# Fitting an antibody to a mixed surface on a Zn-dependent hydrolase

How can one antibody satisfy a surface where carboxylates, basic side chains and greasy rings lie side by side? Covering the rings can bury charges, which then need partners. That was the problem posed by a site, made mostly of loops, on a Zn-dependent hydrolase of the beta-lactamase fold from Eubacteriales. All structures and binding effects here were computed, and none was measured.

The target sequence: MEIAWLGHSSFLIKDSRNRLILTDPFNDQVGYETYKGNANFVTISHSHFDHAYTDEVKGNPKIINTPGNYNFDDLNIIGVNSYHDKQLGAVRGKNIIFIIEVDGYRICHLGDLGYILSDEEVTALGAIDVLLVPVGGNFTINGVEAKKLCEKINSHLIIPMHYKTPLLSFPIDGVENFISAIKNGERLQNNTLKLESKLTENNNVKILTAN

The starting antibody Fv: VH: QVQLQQSDAELVKPGASVKISCKASGYTFTDYQMHWAKQKPEQGLEWIGYIIVINGKTKYNEKFKGKATLTADKSSSTAYMQLNSLTSEDSAVYFCKREADGHWGQGTTLTVSS VL: DIQMTQSPASLSVSVGETVTITCRASENIDLFIAWYQQKQGKSPQLLVYATDILEDGVPSRFSGSGSGTQYSLKINSLQSEDFGSYYCQHFSRLPETFGGGTRLEIK

Folding the sequences together gives this model.
Amino acid sequence: MEIAWLGHSSFLIKDSRNRLILTDPFNDQVGYETYKGNANFVTISHSHFDHAYTDEVKGNPKIINTPGNYNFDDLNIIGVNSYHDKQLGAVRGKNIIFIIEVDGYRICHLGDLGYILSDEEVTALGAIDVLLVPVGGNFTINGVEAKKLCEKINSHLIIPMHYKTPLLSFPIDGVENFISAIKNGERLQNNTLKLESKLTENNNVKILTAN
Amino acid sequence: QVQLQQSDAELVKPGASVKISCKASGYTFTDYQMHWAKQKPEQGLEWIGYIIVINGKTKYNEKFKGKATLTADKSSSTAYMQLNSLTSEDSAVYFCKREADGHWGQGTTLTVSS
Amino acid sequence: DIQMTQSPASLSVSVGETVTITCRASENIDLFIAWYQQKQGKSPQLLVYATDILEDGVPSRFSGSGSGTQYSLKINSLQSEDFGSYYCQHFSRLPETFGGGTRLEIK
């Protein structure tokens, strides 16, 4: 299985059957190159333009933008209700956490989560192998809050997302506050992780380079 | 402290071209986009476009495609905007702006006199 | 293109009054709005970004609010240094566009 960071909160997950799962595709305003390739599935954490731009996506994908359990043979996608703020969605609305079960991995995409999950909410997620966590602040949890949440979830891999890079056009924090708080992280020169074996270490932070 | 120092005011004839500079200091130039805006006297602001300094990629307001060309020189920490085929409608104050912090240059007044 | 309709175009008020300036977007802008103050002959200065996040050094009498297509900048207990022009700008999609501006004059 491969996980590629396309920038912001958008990832392309390629499973062992060559199915393509695209998360939170974004529009031209964001600053990264928009995704113009094929997808079999698209997950959308919420309806903002920086997470829900499907106009250029090819392959007639199944769009998954509501909570629930979606089963596709040996691929399962679980959408869990959450909020984009600390006020139960009153300011920024709802946010869907997606758990993608594929190739023996549980991949959790937190979307634009606005608060630290309760112990009950963390328990409801189950065991997580790969955590895709927003760290940019302003619109989401910040780096310090994300560190606290990562410790509660205790996944094997952590990939920070939704943070300021030279390409991003809008005012959020860089990844540095998160790195400083969690005191962990390997910066990679590419956008892709290949997962072939069982993950055994906890809280292993990988910082991908989007192109 | 962040500073964006723009080039001096320009007085030019119709049909000419001008190149406005924006020298950045006090931050890592390649970490941010550089934006440009136009303001006519006693009127609102118009967004012209941006350049992603680290890779040179640009996006333009359709109104300014063909009129404006954005470039950046990483070695001098300077962004540039060239305006072509000038007319009296191009007479305005032009600003550079660093996107993330909303810091603006002091403005460059362009006067196109027939 | 998203049009930003800013109102009022001008306003004369006394020191100590409360002022509200509004921007209506022609489409949903998802809280991606900034507010600027511009003094005569100066460059614009950021007051509020992302609807309600106050820029460092901006007095707490300034506040922003709104959602969807309707957004406001509020100035409580207006001070004499608050006169000038005010602009909103969306940054939700390209092209970014500005409101037409509000000239705030002290009565």
């Amino acid at each position: 299985m491969e996980i590629a960071w396309l920038g912001h909160s958008s990832f392309l997950i390629k499973d062992s059957r060559n199915r393509l799962i695209l998360t939170d595709p974004f529009n031209d305003q964001v600053g990264y190159e928009t995704y113009k390739g094929n997808a079999n599935f698209v997950t959308i954490s919420h309806s903002h333009f920086d997470h829900a731009y499907t106009d250029e996506v090819k392959g007639n994908p199944k769009i998954i933008n509501t909570p629930g359990n979606y089963n596709f043979d040996d691929l399962n996608i679980i959408g869990v209700n959450s909020y984009h703020d600390k006020q139960l969605g009153a300011v920024r609305g709802k946010n869907i956490i997606f758990i993608i079960e594929v190739d023996g991995y549980r991949i959790c995409h937190l979307g634009d989560l606005g608060y630290i999950l309760s112990d009950e909410e963390v328990t409801a997620l189950g065991a997580i192998d790969v955590l895709l966590v927003p760290v940019g602040g302003n619109f989401t949890i910040n780096g310090v809050e994300a560190k606290k949440l990562c410790e509660k979830i205790n996944s094997h891999l952590i990939i920070p997302m939704h943070y300021k890079t030279p390409l991003l056009s809008f005012p959020i924090d860089g990844v540095e506050n998160f790195i400083s708080a969690i005191k962990n992280g390997e910066r990679l020169q590419n956008n892709t992780l290949k997962l072939e074996s069982k993950l055994t270490e906890n809280n292993n932070v990988k910082i991908l380079t989007a192109n | 402290q962040v500073q964006l120092q723009q080039s001096d005011a320009e007085l030019v004839k119709p049909g000419a071209s001008v190149k406005i500079s924006c020298k950045a200091s006090g931050y890592t130039f390649t970490d941010y986009q550089m934006h440009w805006a136009k303001q006519k006297p006693e009127q609102g602001l118009e967004w012209i476009g941006y350049i992603i300094v680290i890779n040179g990629k640009t996006k333009y307001n359709e109104k300014f495609k063909g009129k404006a060309t954005l470039t950046a020189d990483k070695s001098s920490s300077t962004a540039y905007m060239q305006l072509n085929s000038l007319t009296s409608e191009d007479s305005a104050v032009y600003f550079c702006k660093r996107e993330a912090d909303g810091h603006w240059g002091q403005g460059t007044t362009l006067t196109v006199s027939s | 293109d998203i049009q930003m309709t800013q109102s009022p175009a001008s306003l004369s008020v006394s020191v100590g009054e409360t002022v509200t300036i509004t921007c209506r977007a022609s489409e949903n802008i998802d809280l991606f709005i900034a507010w600027y103050q511009q003094k005569q002959g100066k460059s614009p200065q950021l007051l509020v970004y992302a609807t309600d996040i106050l820029e460092d050094g901006v007095p707490s009498r300034f506040s922003g609010s709104g959602s969807g297509t309707q957004y406001s900048l509020k100035i409580n207990s207006l001070q004499s240094e608050d006169f000038g022009s005010y602009y909103c700008q969306h940054f939700s999609r390209l092209p970014e566009t500005f409101g037409g501006g509000t000239r705030l004059e002290i009565k």

Numbering is sequential along each chain. Antibody residues carry VH or VL, and all others belong to the target. Each round was compared with the parent, the best design up to that point.

## 1. VL L94Y

We began in CDR-L3, where VL Leu94 rested against Asp28 and Gln29 on a target helix. Tyrosine brought a predicted loss. It kept only the Gln29 contact, while VL Asp30 lost its hydrogen bond to the Phe49 backbone and VL Phe32 left Asp50. The larger ring may have fitted the helix less well.

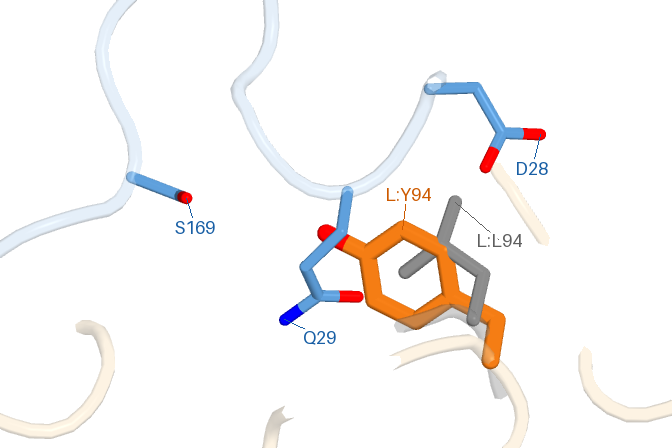
VL L94Y near Asp28, Gln29 and Ser169, with the old side chain gray, the new one orange and target residues blue. In every panel, a dashed line is a polar contact in that particular model; some don't hold up in repeat predictions, and the text doesn't count them.

## 2. VH A100I

VH Ala100, in CDR-H3, had no steady contact with the target. The isoleucine variant outperformed the parent in silico and replaced it. Isoleucine made no steady contact either, and the same VL Asp30 and VL Phe32 contacts vanished as in round 1, so contacts did not explain the gain. Perhaps the branched side chain steadied the loop.

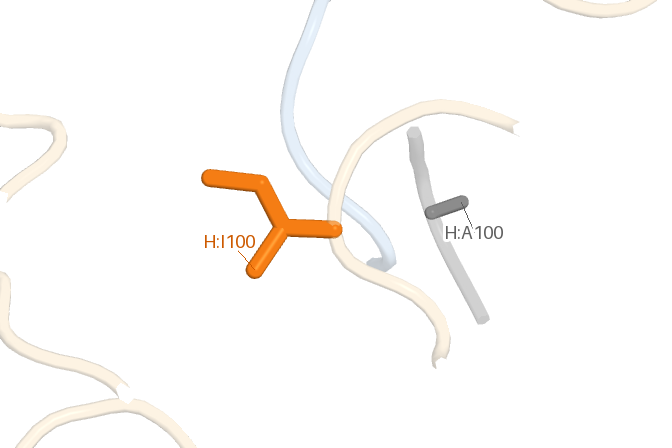
VH A100I, with the old binder laid onto the new pose and no target residue close enough to draw.

## 3. VH K57R and VL E96Q

VH Lys57 in CDR-H2 formed a salt bridge with Glu33, and VL Glu96 in CDR-L3 hydrogen-bonded to Gln29. Changed together, they gave a predicted gain, and both were carried forward.

VH Arg57 kept the bridge and added packing on Glu33. VL Gln96 kept its hydrogen bond, although the VL Phe91 backbone lost its bond to Gln29. Broader contact from arginine or removal of a charge near the acidic Asp28 could have helped, but neither change was tested alone.

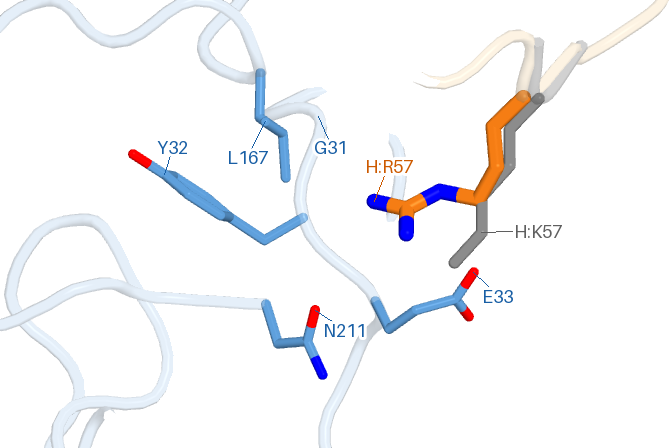
VH K57R with target residues Gly31, Tyr32, Glu33, Leu167 and Asn211.

## 4. VL I53V

In CDR-L2, VL Ile53 only grazed Phe139. Trimming it to valine left the score about level, and the parent stayed. Valine brushed Arg92 and Phe139, while VL Phe32 lost its packing on Phe49. The missing carbon probably contributed little at this edge.

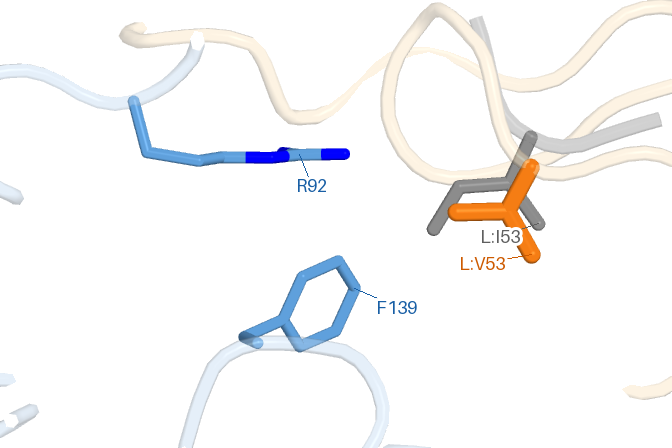
VL I53V beside Arg92 and Phe139.

## 5. VH Y50R

VH Tyr50, in CDR-H2, made glancing contact with Asp28 and Gly31. Arginine proved superior by the score and joined the parent. Its contacts were just as light, with no salt bridge. A positive charge near Asp28 may have helped through longer-range attraction, though the contacts could not establish that.

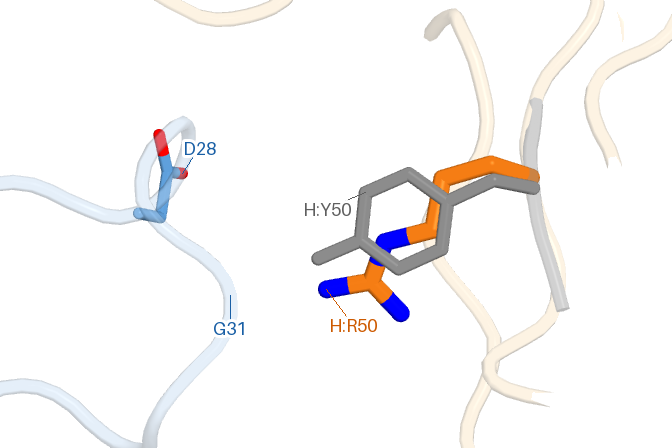
VH Y50R near Asp28 and Gly31.

## 6. VL D30Q

VL Asp30 in CDR-L1 packed against His48. Glutamine made no clear predicted difference and was not kept. It retained that packing and added hydrogen bonds to the backbone of Ser47 and Phe49. Such bonds may merely replace bonds to water, leaving little net benefit.

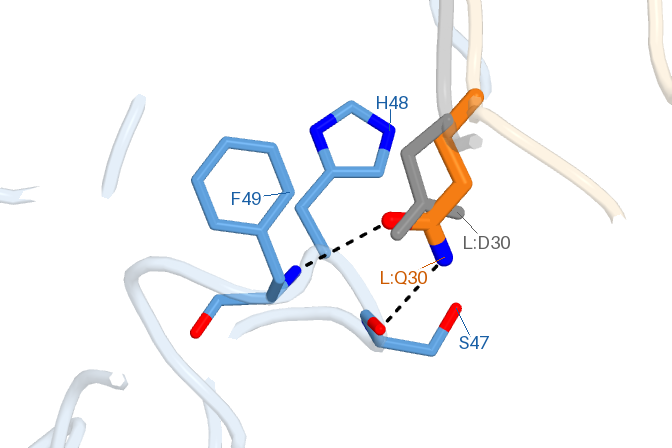
VL D30Q with Ser47, His48 and Phe49.

## 7. VH E99H

Back in CDR-H3, VH Glu99 formed a salt bridge with Lys164 and leaned on Ser169. The histidine variant underperformed in silico. It hydrogen-bonded to the Ser169 backbone and packed on Ser169 and Pro171, but the bridge was gone. Those contacts apparently could not compensate for leaving the lysine without its acidic partner.

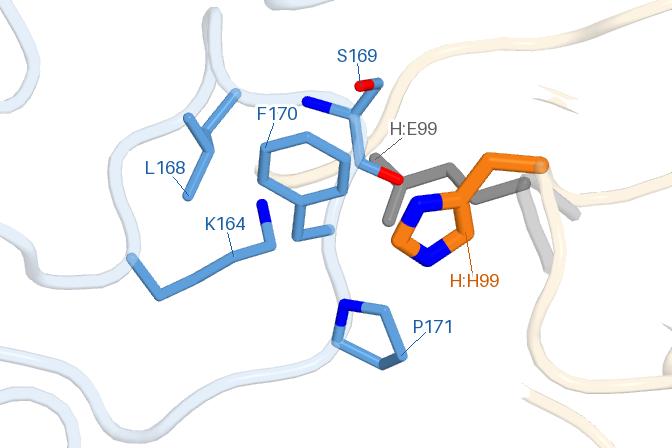
VH E99H with Lys164, Leu168, Ser169, Phe170 and Pro171.

## 8. VL L94Y

The change from round 1 returned on the current parent, where VL Leu94 still lay against Asp28 and Gln29. It was inferior by the score.

This time tyrosine held both contacts. VH Lys59 gained a salt bridge to Asp28 and the VL Phe91 backbone bonded to Gln29, but VL Gln96 lost its bond to Gln29 and VL Phe32 left Phe49. In both backgrounds, the ring seemed to unsettle other contacts.

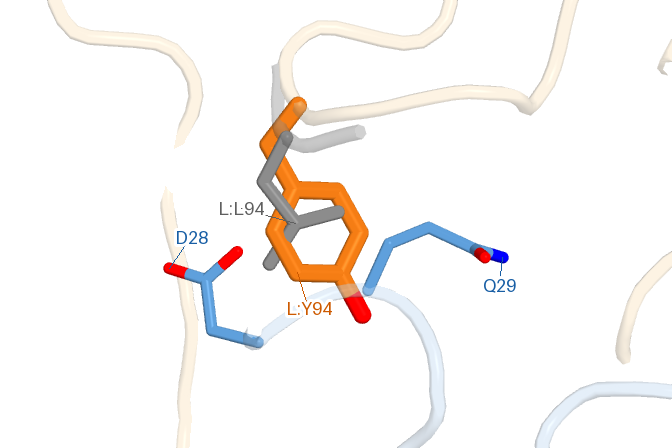
VL L94Y against Asp28 and Gln29.

## 9. VL S92G

VL Ser92, in CDR-L3, packed on Phe49 and hydrogen-bonded through its backbone to Asn27. Glycine scored about the same, so serine remained. The Phe49 contact disappeared, the Asn27 bond survived, and the VL Phe91 backbone regained its bond to Gln29. The main chain probably mattered more here than the side chain.

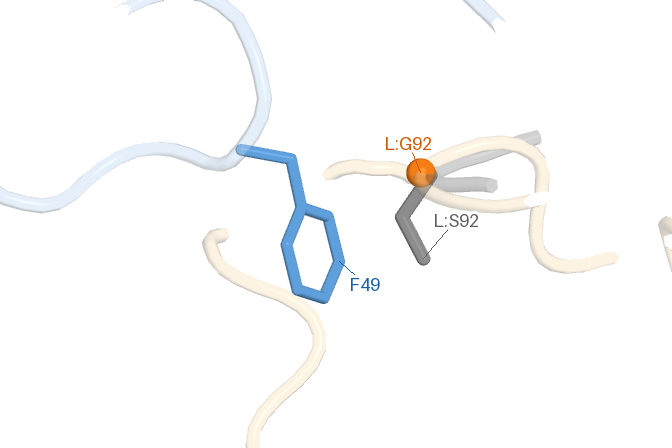
VL S92G beside Phe49.

## 10. VL F91P

Next door, VL Phe91 packed its ring against Phe170. Proline caused a large predicted loss. The variant could not be docked with confidence, so its contacts were unknown. Proline removes the aromatic ring and constrains the backbone, and either effect could have disrupted CDR-L3.

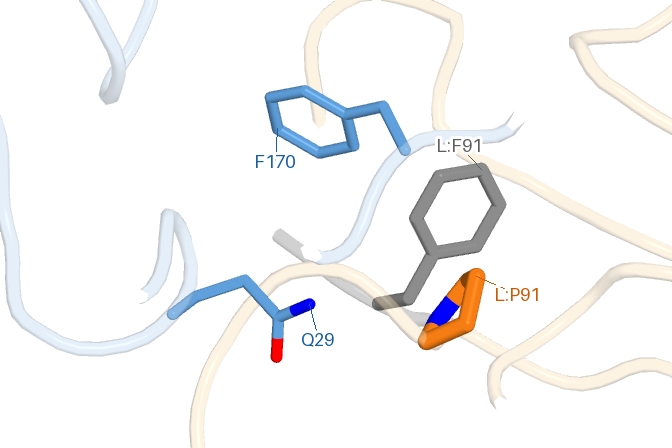
VL F91P laid onto the earlier design's pose, with Gln29 and Phe170.

## 11. VL F91Y

The same VL Phe91, packed on Phe170, was then changed to tyrosine. The result was a tie in silico, and the parent stood. Tyrosine preserved the Phe170 contact, consistent with a position that suited an aromatic ring and gained nothing from a hydroxyl.

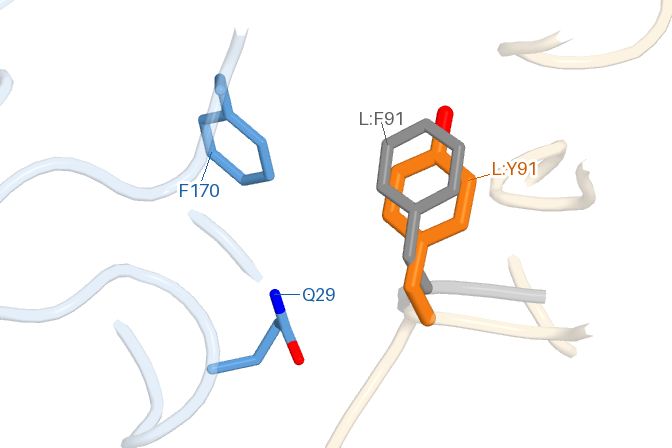
VL F91Y with Gln29 and Phe170.

## 12. VH R57K and VL Y49H

In the current parent, VH Arg57 only skimmed Glu33 and Asn211, while the framework residue VL Tyr49 packed on Pro171. The double change was neutral by the score and was set aside. VH Lys57 formed a salt bridge with Glu33, and VL His49 still covered Pro171. Both positions may tolerate similar side chains, although opposing effects could have cancelled.

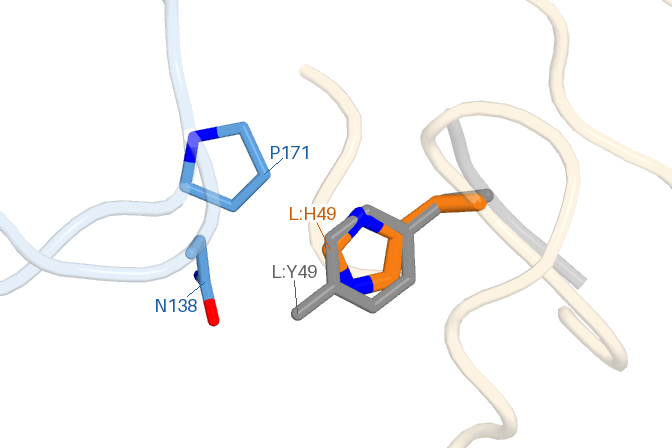
VL Y49H near Asn138 and Pro171.

## 13. VH E99W

Here tryptophan replaced VH Glu99, the residue bridging to Lys164 and touching Ser169. The variant was far inferior by the score. Like histidine, it packed on Ser169 and bonded to its backbone but gave up the salt bridge. Its greater bulk may explain why the predicted loss was larger.

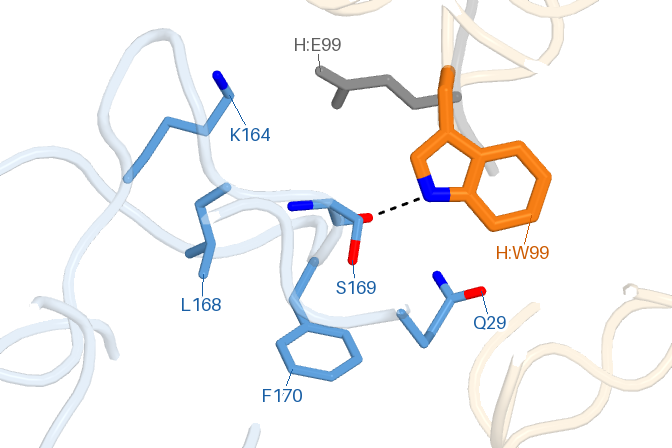
VH E99W with Gln29, Lys164, Leu168, Ser169 and Phe170.

## 14. VH D31Y

VH Asp31 in CDR-H1 hydrogen-bonded to Lys164 through its own backbone. Tyrosine brought neither a clear predicted gain nor a loss, and was not adopted. It kept that bond, added one to the Lys164 backbone, and packed along Lys164, Thr165 and Pro166. Meanwhile VL Phe32 lost contact with Phe170, which may have offset the additions.

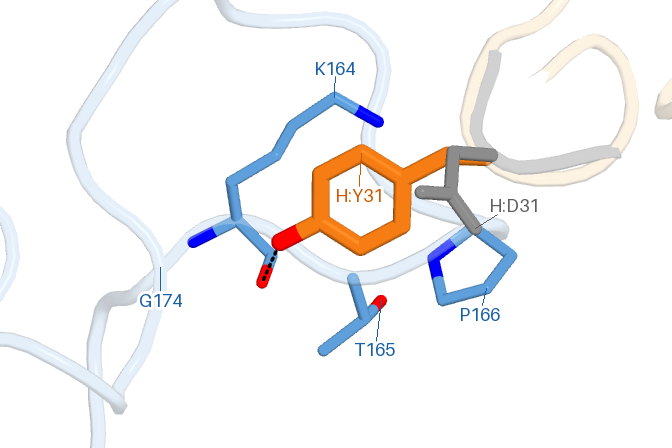
VH D31Y with Lys164, Thr165, Pro166 and Gly174.

## 15. VH D101N

VH Asp101, in CDR-H3, sat against Pro171. Asparagine matched the parent in silico without displacing it. The Pro171 contact persisted, though VH Glu99 no longer packed on Ser169. Since the two side chains are nearly the same shape, the charge appeared dispensable.

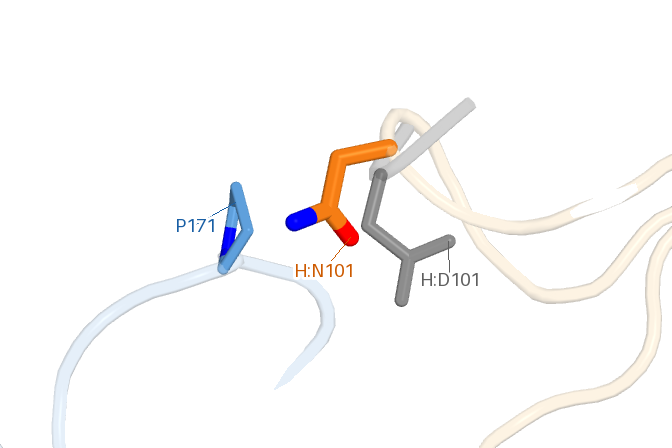
VH D101N beside Pro171.

## 16. VH Y32N and VH I52M

VH Tyr32 in CDR-H1 packed on Lys164, and VH Ile52 in CDR-H2 on Gly31 and Leu167. Together the changes underperformed in silico. VH Asn32 only brushed Lys164 and Pro166, VH Met52 kept the isoleucine's contacts, and VH Glu99 lost its packing on Ser169. Removing the ring from the lysine was a plausible cause, but the more flexible methionine could also have contributed.

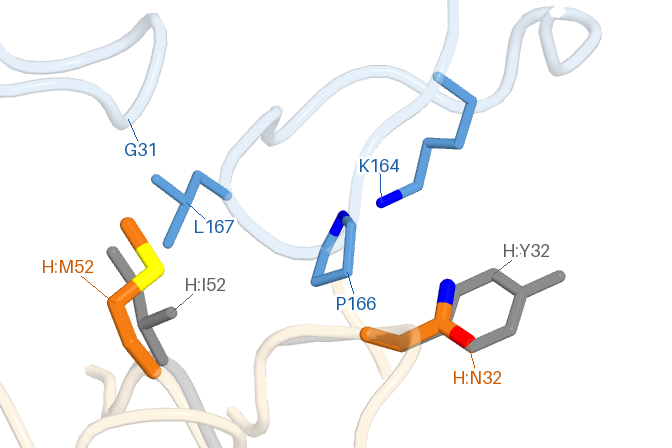
VH Y32N and VH I52M with Gly31, Lys164, Pro166 and Leu167.

## 17. VH E99D

Aspartate shortened VH Glu99, the partner of Lys164 and Ser169, by one carbon. The predicted effect was negligible, and the parent was retained. The salt bridge and Ser169 packing both survived, while VH Ile100 gained packing and a backbone-to-backbone hydrogen bond with Ser169. Set beside histidine and tryptophan, this suggested that a carboxylate mattered more than its exact reach.

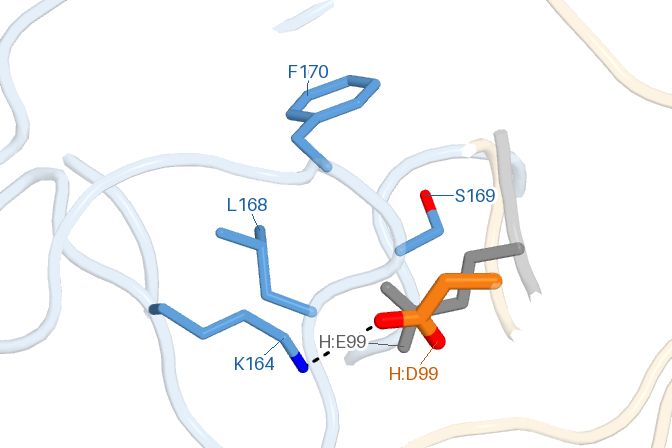
VH E99D with Lys164, Leu168, Ser169 and Phe170.

## The final design and what this target wants

The best design emerged in round 5, carrying VH Y50R, VH K57R, VH A100I and VL E96Q. It far outperformed the start in silico, and its interface was predicted with confidence.

Its sequence: VH: QVQLQQSDAELVKPGASVKISCKASGYTFTDYQMHWAKQKPEQGLEWIGRIIVINGRTKYNEKFKGKATLTADKSSSTAYMQLNSLTSEDSAVYFCKREIDGHWGQGTTLTVSS VL: DIQMTQSPASLSVSVGETVTITCRASENIDLFIAWYQQKQGKSPQLLVYATDILEDGVPSRFSGSGSGTQYSLKINSLQSEDFGSYYCQHFSRLPQTFGGGTRLEIK

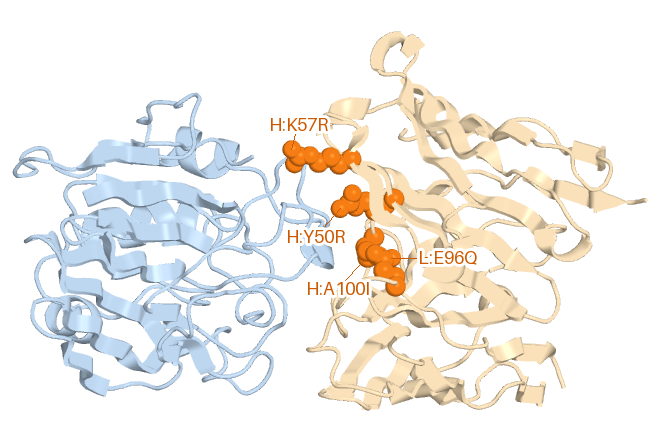
The final complex, with the target pale blue, the binder pale orange and side chains that differ from the start as orange spheres.

Along the target loop from Lys164 to Pro171, the predictions favored a carboxylate at VH 99 for Lys164 and an aromatic ring at VL 91 for Phe170. Less directly, they supported keeping VH Tyr32 on Lys164 and VH Ile52 on Leu167. VH Gln33, VH Ile54 and VL Phe32 also held this loop but were never varied.

Around the target's Asp28 and Gln29, the predictions favored leucine over tyrosine at VL 94 and arginine over tyrosine at VH 50. They also preferred the pairing of neutral VL Gln96 with basic VH Arg57, and isoleucine over alanine at VH 100, despite its lack of steady target contact.

The predictions argued against rings at VH 99, proline at VL 91, tyrosine at VL 94, and the VH Y32N and VH I52M pair. Extra contacts at VL 30 and VH 31 earned no predicted gain, so a richer-looking interface was not enough reason to keep a change.